The target is an IS200/IS605 family transposase from Bacteroidales, possibly a single domain of it.

Target sequence: MSYTNLLYHIIFRTKDSLKTINLVNAPLLYNYIFGICRNKSCKLYRIGGVTDHIHIFAGLPPTLCVSDFVKLIKTESNKFMKNHRTEFPKFGGWGTGYCALTYSSRDREMIINYIKQQPEHHLGLGYADELRELLEENDVSYNLDYFDKD

Starting nanobody (VHH), numbered sequentially: QVQLVESGGGLVQAGGSLRLSCAASRRLRLIRNMAWFRQAPGKEREFVAKILWRDGSATYGDSVKGRFTISRDKGKNTVYLQMDSLKPEDTAVYYCAALFTSRSPIRAEDAAYWGQGTQVTVSS

Folding the sequences together gives this model.
């Protein structure tokens, strides 16, 4: 029997960072993503975000690579929001790419608290600034020429 | 669970010095700023100083600039406040705060974690 605890903080933005996710109805999107996580044997610890990006903190099974997980989430949530135009009238798709960072179980509470404080009025950072800080905190190299672009 | 514990407060005569410490119970993740706030009786919490956790750059409130110095030791998960040339007006409970945001200015409501506070009393 194999034992894993693979904790991922995943972030991706709306196409062109347009503010197209209705925050009042965002819990419907989050509940839909929770269902996807359960169907893929992923443990969702926290999901949150603002009008132009989403944060997911989840445990993934070792048989599901992170790129496939993100592709599934983007594909299914895109269909969901486009089928619910009353609730998400402005949604036009997700941007390309994503950020995925791993953490130990000892960091779990802090990551959950960080995501809880995503409401726009609490953090005040734009997506690009927040992403840069996350990458630097986790020692991830990035190319400024391609940073922020779809 | 993350806890912040302040120490180093006490009674001191005007013109004296104190050094406050704030130790975190574990390595802080995603914390961009550590800060000191203070609260005098009957007043709201006032920003004193902040330090960007990553690079150590510091910002000070106008009433303490030139007299107070904030510093940190990332290896010990500790932030310090050296308070020199103390005045009776500096009398307050001093609180350590940890913040997920790197923005400036910071407000007390932006803090993710607070310490219990340590009393500083400056007699004339």
């Amino acid at each position: 029997m194999s034992y894993t605890n693979l904790l991922y903080h995943i972030i991706f933005r709306t196409k062109d960072s347009l503010k197209t996710i209705n925050l009042v109805n965002a819990p419907l999107l989050y509940n839909y993503i929770f269902g996807i996580c359960r169907n893929k044997s992923c443990k969702l610890y926290r999901i949150g975000g603002v009008t132009d990006h989403i944060h997911i903190f989840a445990g993934l099974p070792p048989t599901l690579c992170v790129s496939d997980f993100v592709k599934l989430i983007k594909t299914e949530s895109n269909k969901f929001m486009k089928n619910h135009r009353t609730e998400f009238p402005k949604f036009g798709g997700w941007g390309t790419g994503y950020c995925a960072l791993t953490y130990s179980s000892r960091d779990r509470e802090m990551i959950i608290n960080y995501i809880k404080q995503q409401p726009e009025h609490h953090l005040g950072l734009g997506y690009a600034d927040e992403l840069r800080e996350l990458l630097e905190e986790n020692d991830v190299s990035y190319n400024l020429d391609y940073f922020d672009k779809d | 669970q993350v806890q912040l514990v302040e120490s180093g407060g006490g009674l001191v005569q005007a013109g004296g010095s104190l050094r406050l410490s704030c130790a975190a119970s574990r390595r802080l993740r995603l914390i961009r700023n550590m800060a000191w706030f203070r609260q005098a009786p009957g007043k709201e919490r006032e920003f004193v100083a902040k330090i960007l956790w990553r690079d150590g750059s510091a910002t000070y409130g106008d009433s303490v600039k030139g007299r107070f110095t904030i510093s940190r030791d990332k290896g010990k998960n500790t932030v310090y406040l050296q308070m020199d040339s103390l005045k009776p007006e500096d009398t307050a409970v001093y609180y350590c705060a940890a913040l997920f945001t790197s923005r400036s200015p910071i407000r007390a409501e932006d803090a993710a974690y607070w310490g219990q506070g340590t009393q500083v009393t400056v007699s004339s």

All structures and binding effects described here come from computation, and none is an experimental result.

The first variant is R29I+L52R+S102A. Binder R29, in CDR1, lies against target Y103, D107 and M110, forms salt bridges with D107 and E137, and hydrogen-bonds to N138. L52, in CDR2, has no consistent contact, and S102, in CDR3, hydrogen-bonds to target E133. The variant is predicted to bind better and becomes the parent sequence. I29 trades the polar bonds for contact with target I111, R52 pairs with E133, and A102 meets L125, while binder I31 gains contact with target M110. Improved nonpolar packing is plausible, but the replacements cannot be credited separately.

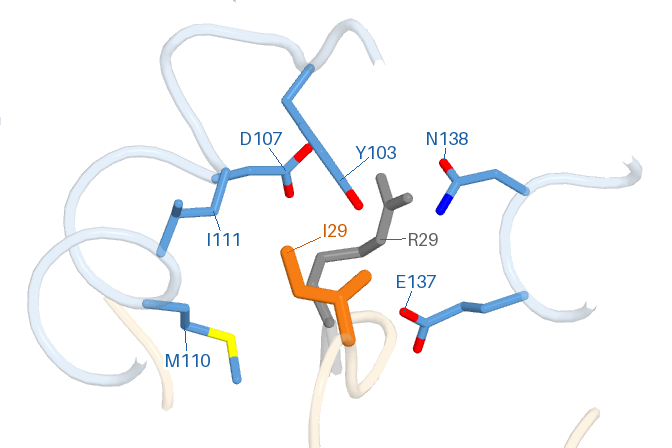
R29I beside target Y103, D107, M110, I111, E137 and N138, with the old side chain gray, the new one orange and target residues blue. Throughout, dashed lines are the polar contacts of just the one model drawn; the description keeps to bonds found in a majority of the models.

L28R replaces a CDR1 leucine that only grazes target E137. This variant ranks worse and is set aside. The arginine finds no lasting partner, and binder I31, R32 and Y113 lose contacts with target M110, E133 and N113, respectively. The leucine may help shape the loop.

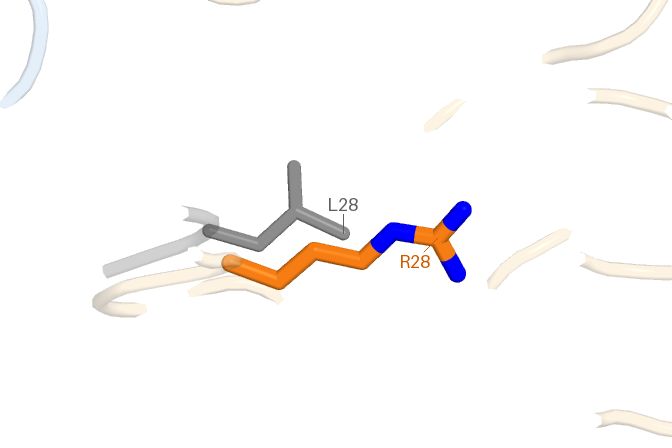
L28R, with no target residue near enough to be drawn.

D110E lengthens an acidic CDR3 residue that has no regular contact with the target. The ranking is essentially unchanged, and D110 stays. The glutamate reaches target E120, where added contact may be offset by repulsion between like charges.

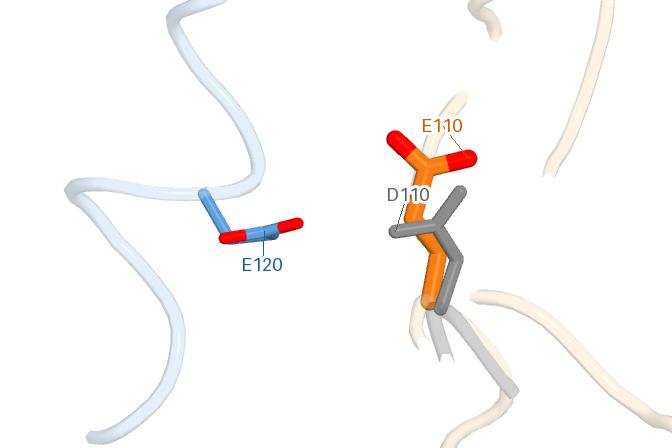
D110E with target E120.

L30P alters a CDR1 leucine that rests against target I111 and Y114 and hydrogen-bonds through its backbone to E137. Predicted binding is much weaker, so L30 is retained. Proline touches target M110, I111, Y114 and L134, but lacks an amide hydrogen, and the bond to E137 disappears. Binder I29 and I31 also leave target M110, suggesting that the rigid ring distorts the loop.

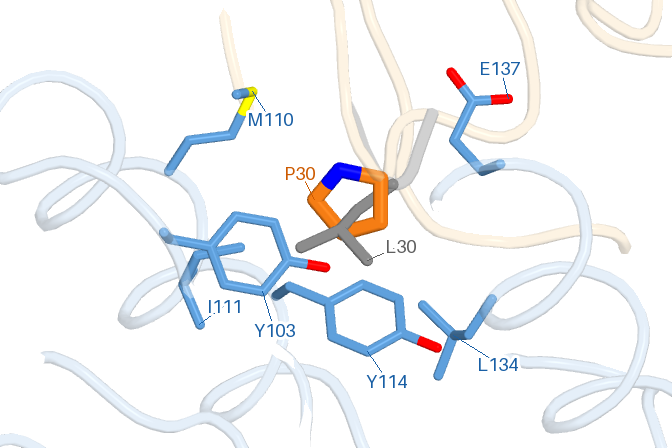
L30P among target Y103, M110, I111, Y114, L134 and E137.

R103A shortens a CDR3 arginine in marginal contact with target E120 and L123. The variant is predicted to bind more tightly and becomes the parent sequence. Alanine only brushes L123, while binder R32 gains a salt bridge with target E137 and binder R54 loses contact with E133. Removing a long, little-used side chain may help the loops settle, though the local contacts offer no clear explanation.

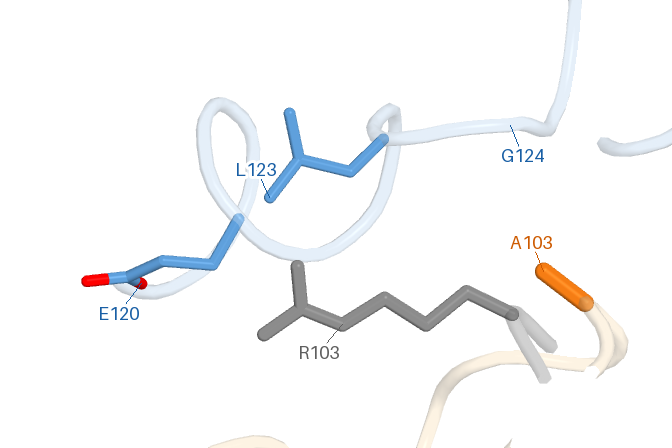
R103A near target E120, L123 and G124.

Y113L replaces a CDR3 tyrosine that lies against target M110 and hydrogen-bonds to target N113. It ranks better and is carried forward. Leucine keeps the methionine contact without the hydrogen bond. Binder R32 now hydrogen-bonds to target Y114 and lies along Y114 and L125, giving up its E137 salt bridge and its packing with E133, while framework V2 leaves target M110. The smaller side chain may let the binder seat more favorably.

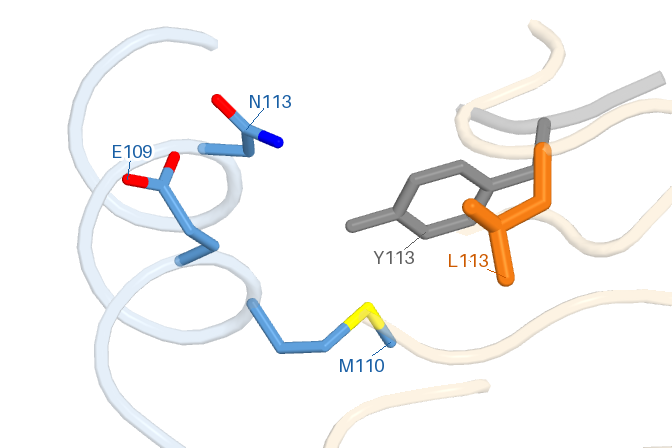
Y113L beside target E109, M110 and N113.

I29V+R32I+R52Y changes CDR1 and CDR2 together. In the parent sequence, I29 contacts target Y103, D107, M110 and I111, R32 engages Y114 and L125, and both arginines form salt bridges with E133. The combination is predicted to bind far worse and is dropped. V29 no longer reaches M110 or I111, I32 touches only E133, and Y52 hydrogen-bonds to that glutamate. Backbone bonds from binder L30 to target E137 and from binder A102 to target L123 also vanish. Reduced packing and lost charge pairing could both contribute.

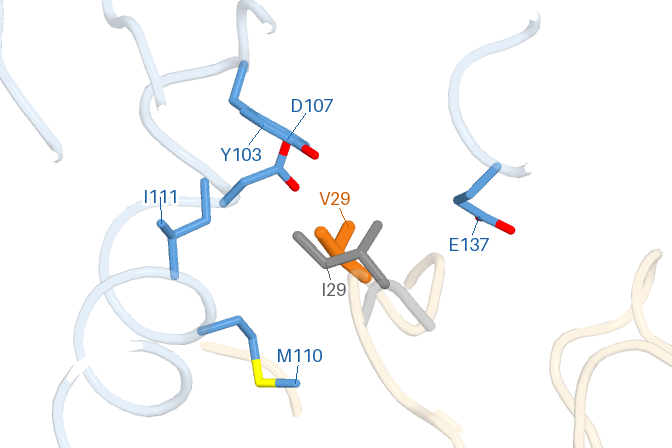
I29V with target Y103, D107, M110, I111 and E137.

A103S adds a hydroxyl to a CDR3 residue at the fringe of target L123 and G124. Predicted binding is about the same, and A103 remains. Serine is equally peripheral, although binder R27 gains a hydrogen bond to the backbone of target E137. Either small residue appears to suit this position.

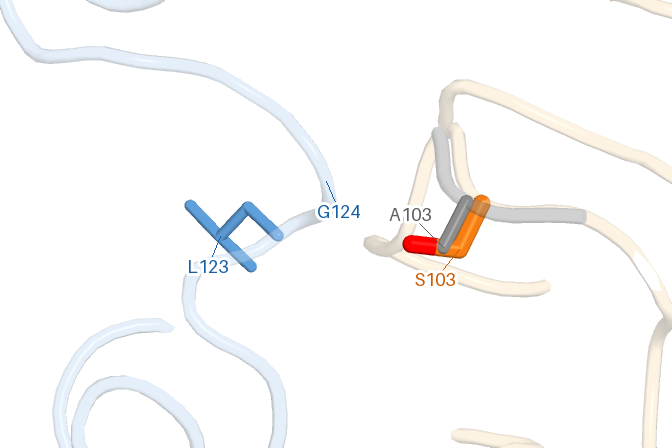
A103S near target L123 and G124.

I29D puts an acid in place of the isoleucine that contacts target Y103, D107, M110 and I111. The variant ranks far worse and is not kept. Aspartate loses that packing and sits near the like charge of target E137, while binder L113 leaves target M110. A greasy patch bordered by acids is probably a poor setting for a short carboxylate.

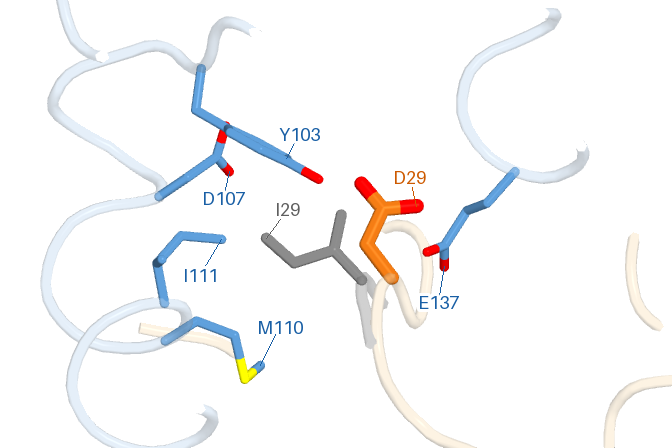
I29D with target Y103, D107, M110, I111 and E137.

L113I moves the branch point of the binder side chain resting on target M110. The ranking hardly shifts, and the parent sequence keeps leucine. Isoleucine preserves the contact and binder V2 regains its own with that methionine, so either aliphatic shape seems adequate.

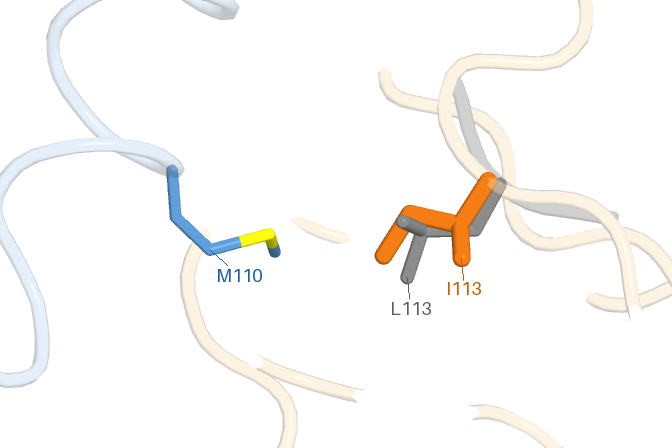
L113I against target M110.

R52N replaces the CDR2 arginine paired with target E133. No appreciable change in binding is predicted, and R52 stays. Asparagine makes no persistent contact, which suggests that the salt bridge adds little, perhaps because binder R32 also pairs with E133.

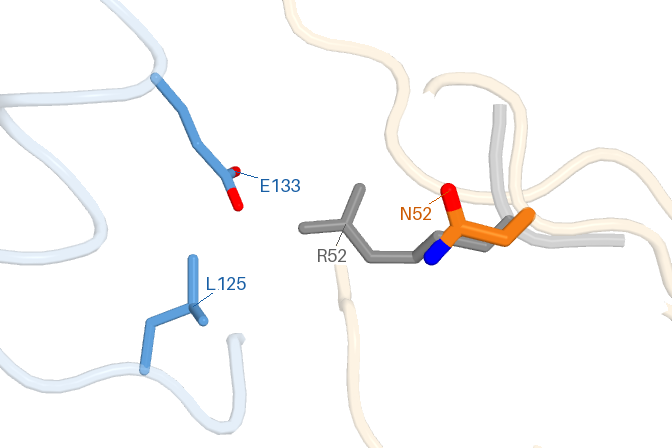
R52N near target L125 and E133.

L113G removes the binder side chain that covers target M110. This variant is predicted to bind more weakly and is discarded. Glycine has no stable contact, and the return of binder V2 to the methionine does not make up the difference. Lost nonpolar contact is the likely cause, possibly along with a more flexible backbone.

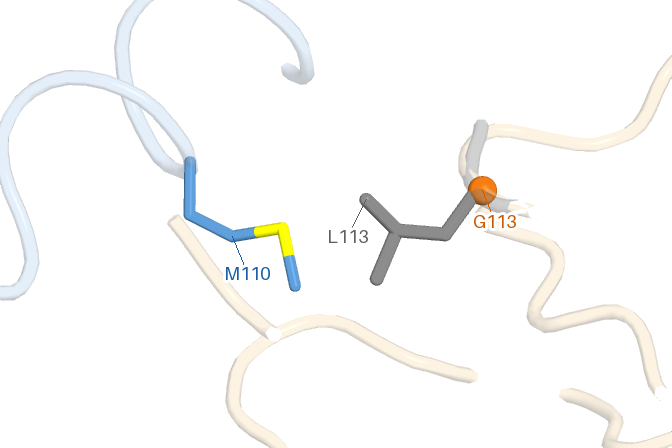
L113G beside target M110.

D110Y places an aromatic ring where the binder's aspartate now lightly touches target Q117. It ranks worse, leaving the parent sequence unchanged. Tyrosine merely skims target Q117 and L123. These contacts do not explain the decline, although both acids tolerated here are smaller and more polar.

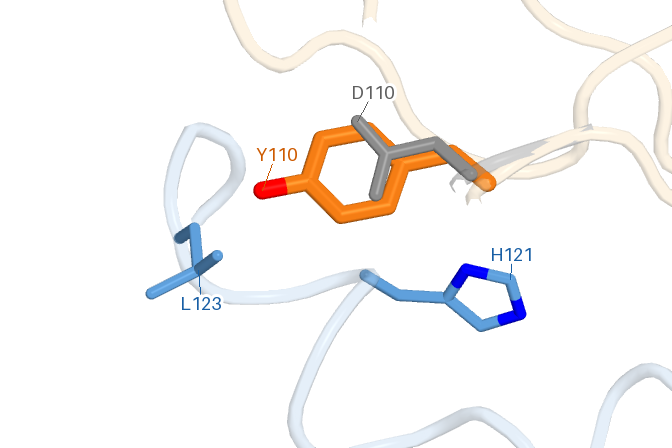
D110Y near target H121 and L123.

R52S substitutes a small polar residue for the CDR2 arginine that forms a salt bridge with target E133. The two sequences rank about equally, and arginine is retained. Like asparagine, serine has no consistent partner, supporting the view that this bridge is dispensable.

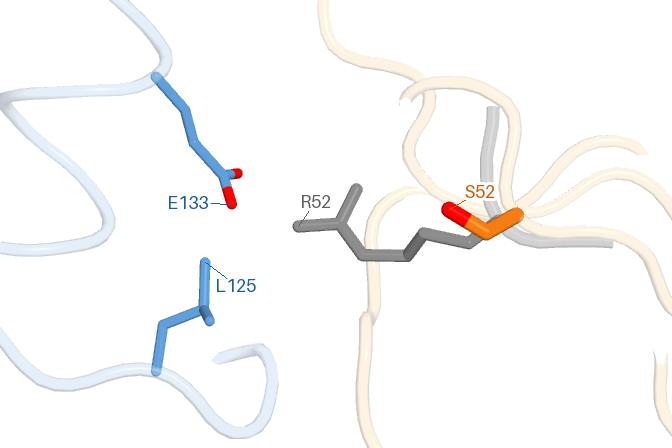
R52S near target L125 and E133.

L28R is now made in the current parent sequence, where the leucine still makes only glancing contact with target E137. It is predicted to bind much more weakly and is not adopted. Arginine also just grazes E137, and binder T101 loses its hydrogen bond to the backbone of target L123. The direct contacts do not account for so large a drop, again pointing to a possible structural role for leucine.

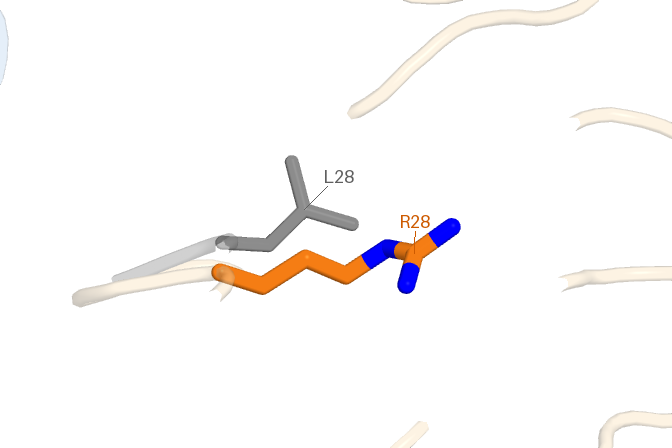
L28R, with no target residue within drawing range.

I29R+R32N+R52N replaces the isoleucine contacting target Y103, D107, M110 and I111, the arginine engaging Y114, L125 and E133, and the other arginine paired with E133. The variant ranks far worse and is rejected. Its placement on the target is too uncertain for new contacts to be assigned. Because R52N alone is neutral, the changes at 29 and 32, or the loss of both E133 partners together, are the likelier causes.

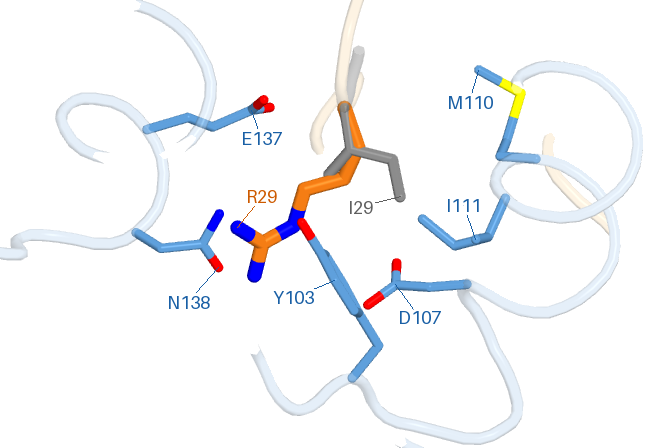
I29R with target Y103, D107, M110, I111, E137 and N138.

The best design carries R29I+L52R+S102A+R103A+Y113L. It is predicted to bind far better than the starting nanobody, and its interface is modelled with confidence.

Final sequence: QVQLVESGGGLVQAGGSLRLSCAASRRLILIRNMAWFRQAPGKEREFVAKIRWRDGSATYGDSVKGRFTISRDKGKNTVYLQMDSLKPEDTAVYYCAALFTAASPIRAEDAALWGQGTQVTVSS

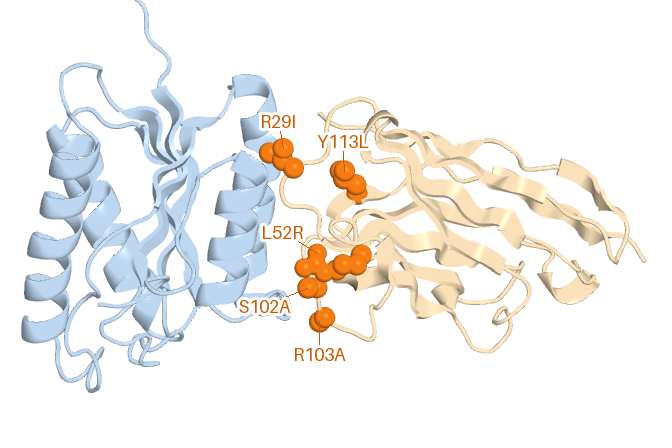
The final complex, with the target pale blue, the binder pale orange and side chains that differ from the start as orange spheres.

The predictions favor nonpolar coverage of the target's helical surface around M110, I111 and Y114. Binder I29, L30, I31 and F100 provide it, together with leucine or isoleucine at binder position 113. Position 30 appears to need a free backbone amide for target E137. In CDR3, T101 and A102 hydrogen-bond to the backbone of target L123, with A102 also against L125, and a small residue is preferred at binder position 103.

Around this core, binder R26, R32 and R54 pair with target D107, E133 and E136, respectively. R32 also engages target Y114 and L125 and seems worth keeping, although it is never replaced alone, whereas position 52 tolerates asparagine or serine. The predictions disfavor arginine at binder position 28, aspartate at 29, proline at 30, tyrosine at 110 and glycine at 113, as well as combined replacements that reduce the packing at 29 while removing both arginines facing target E133.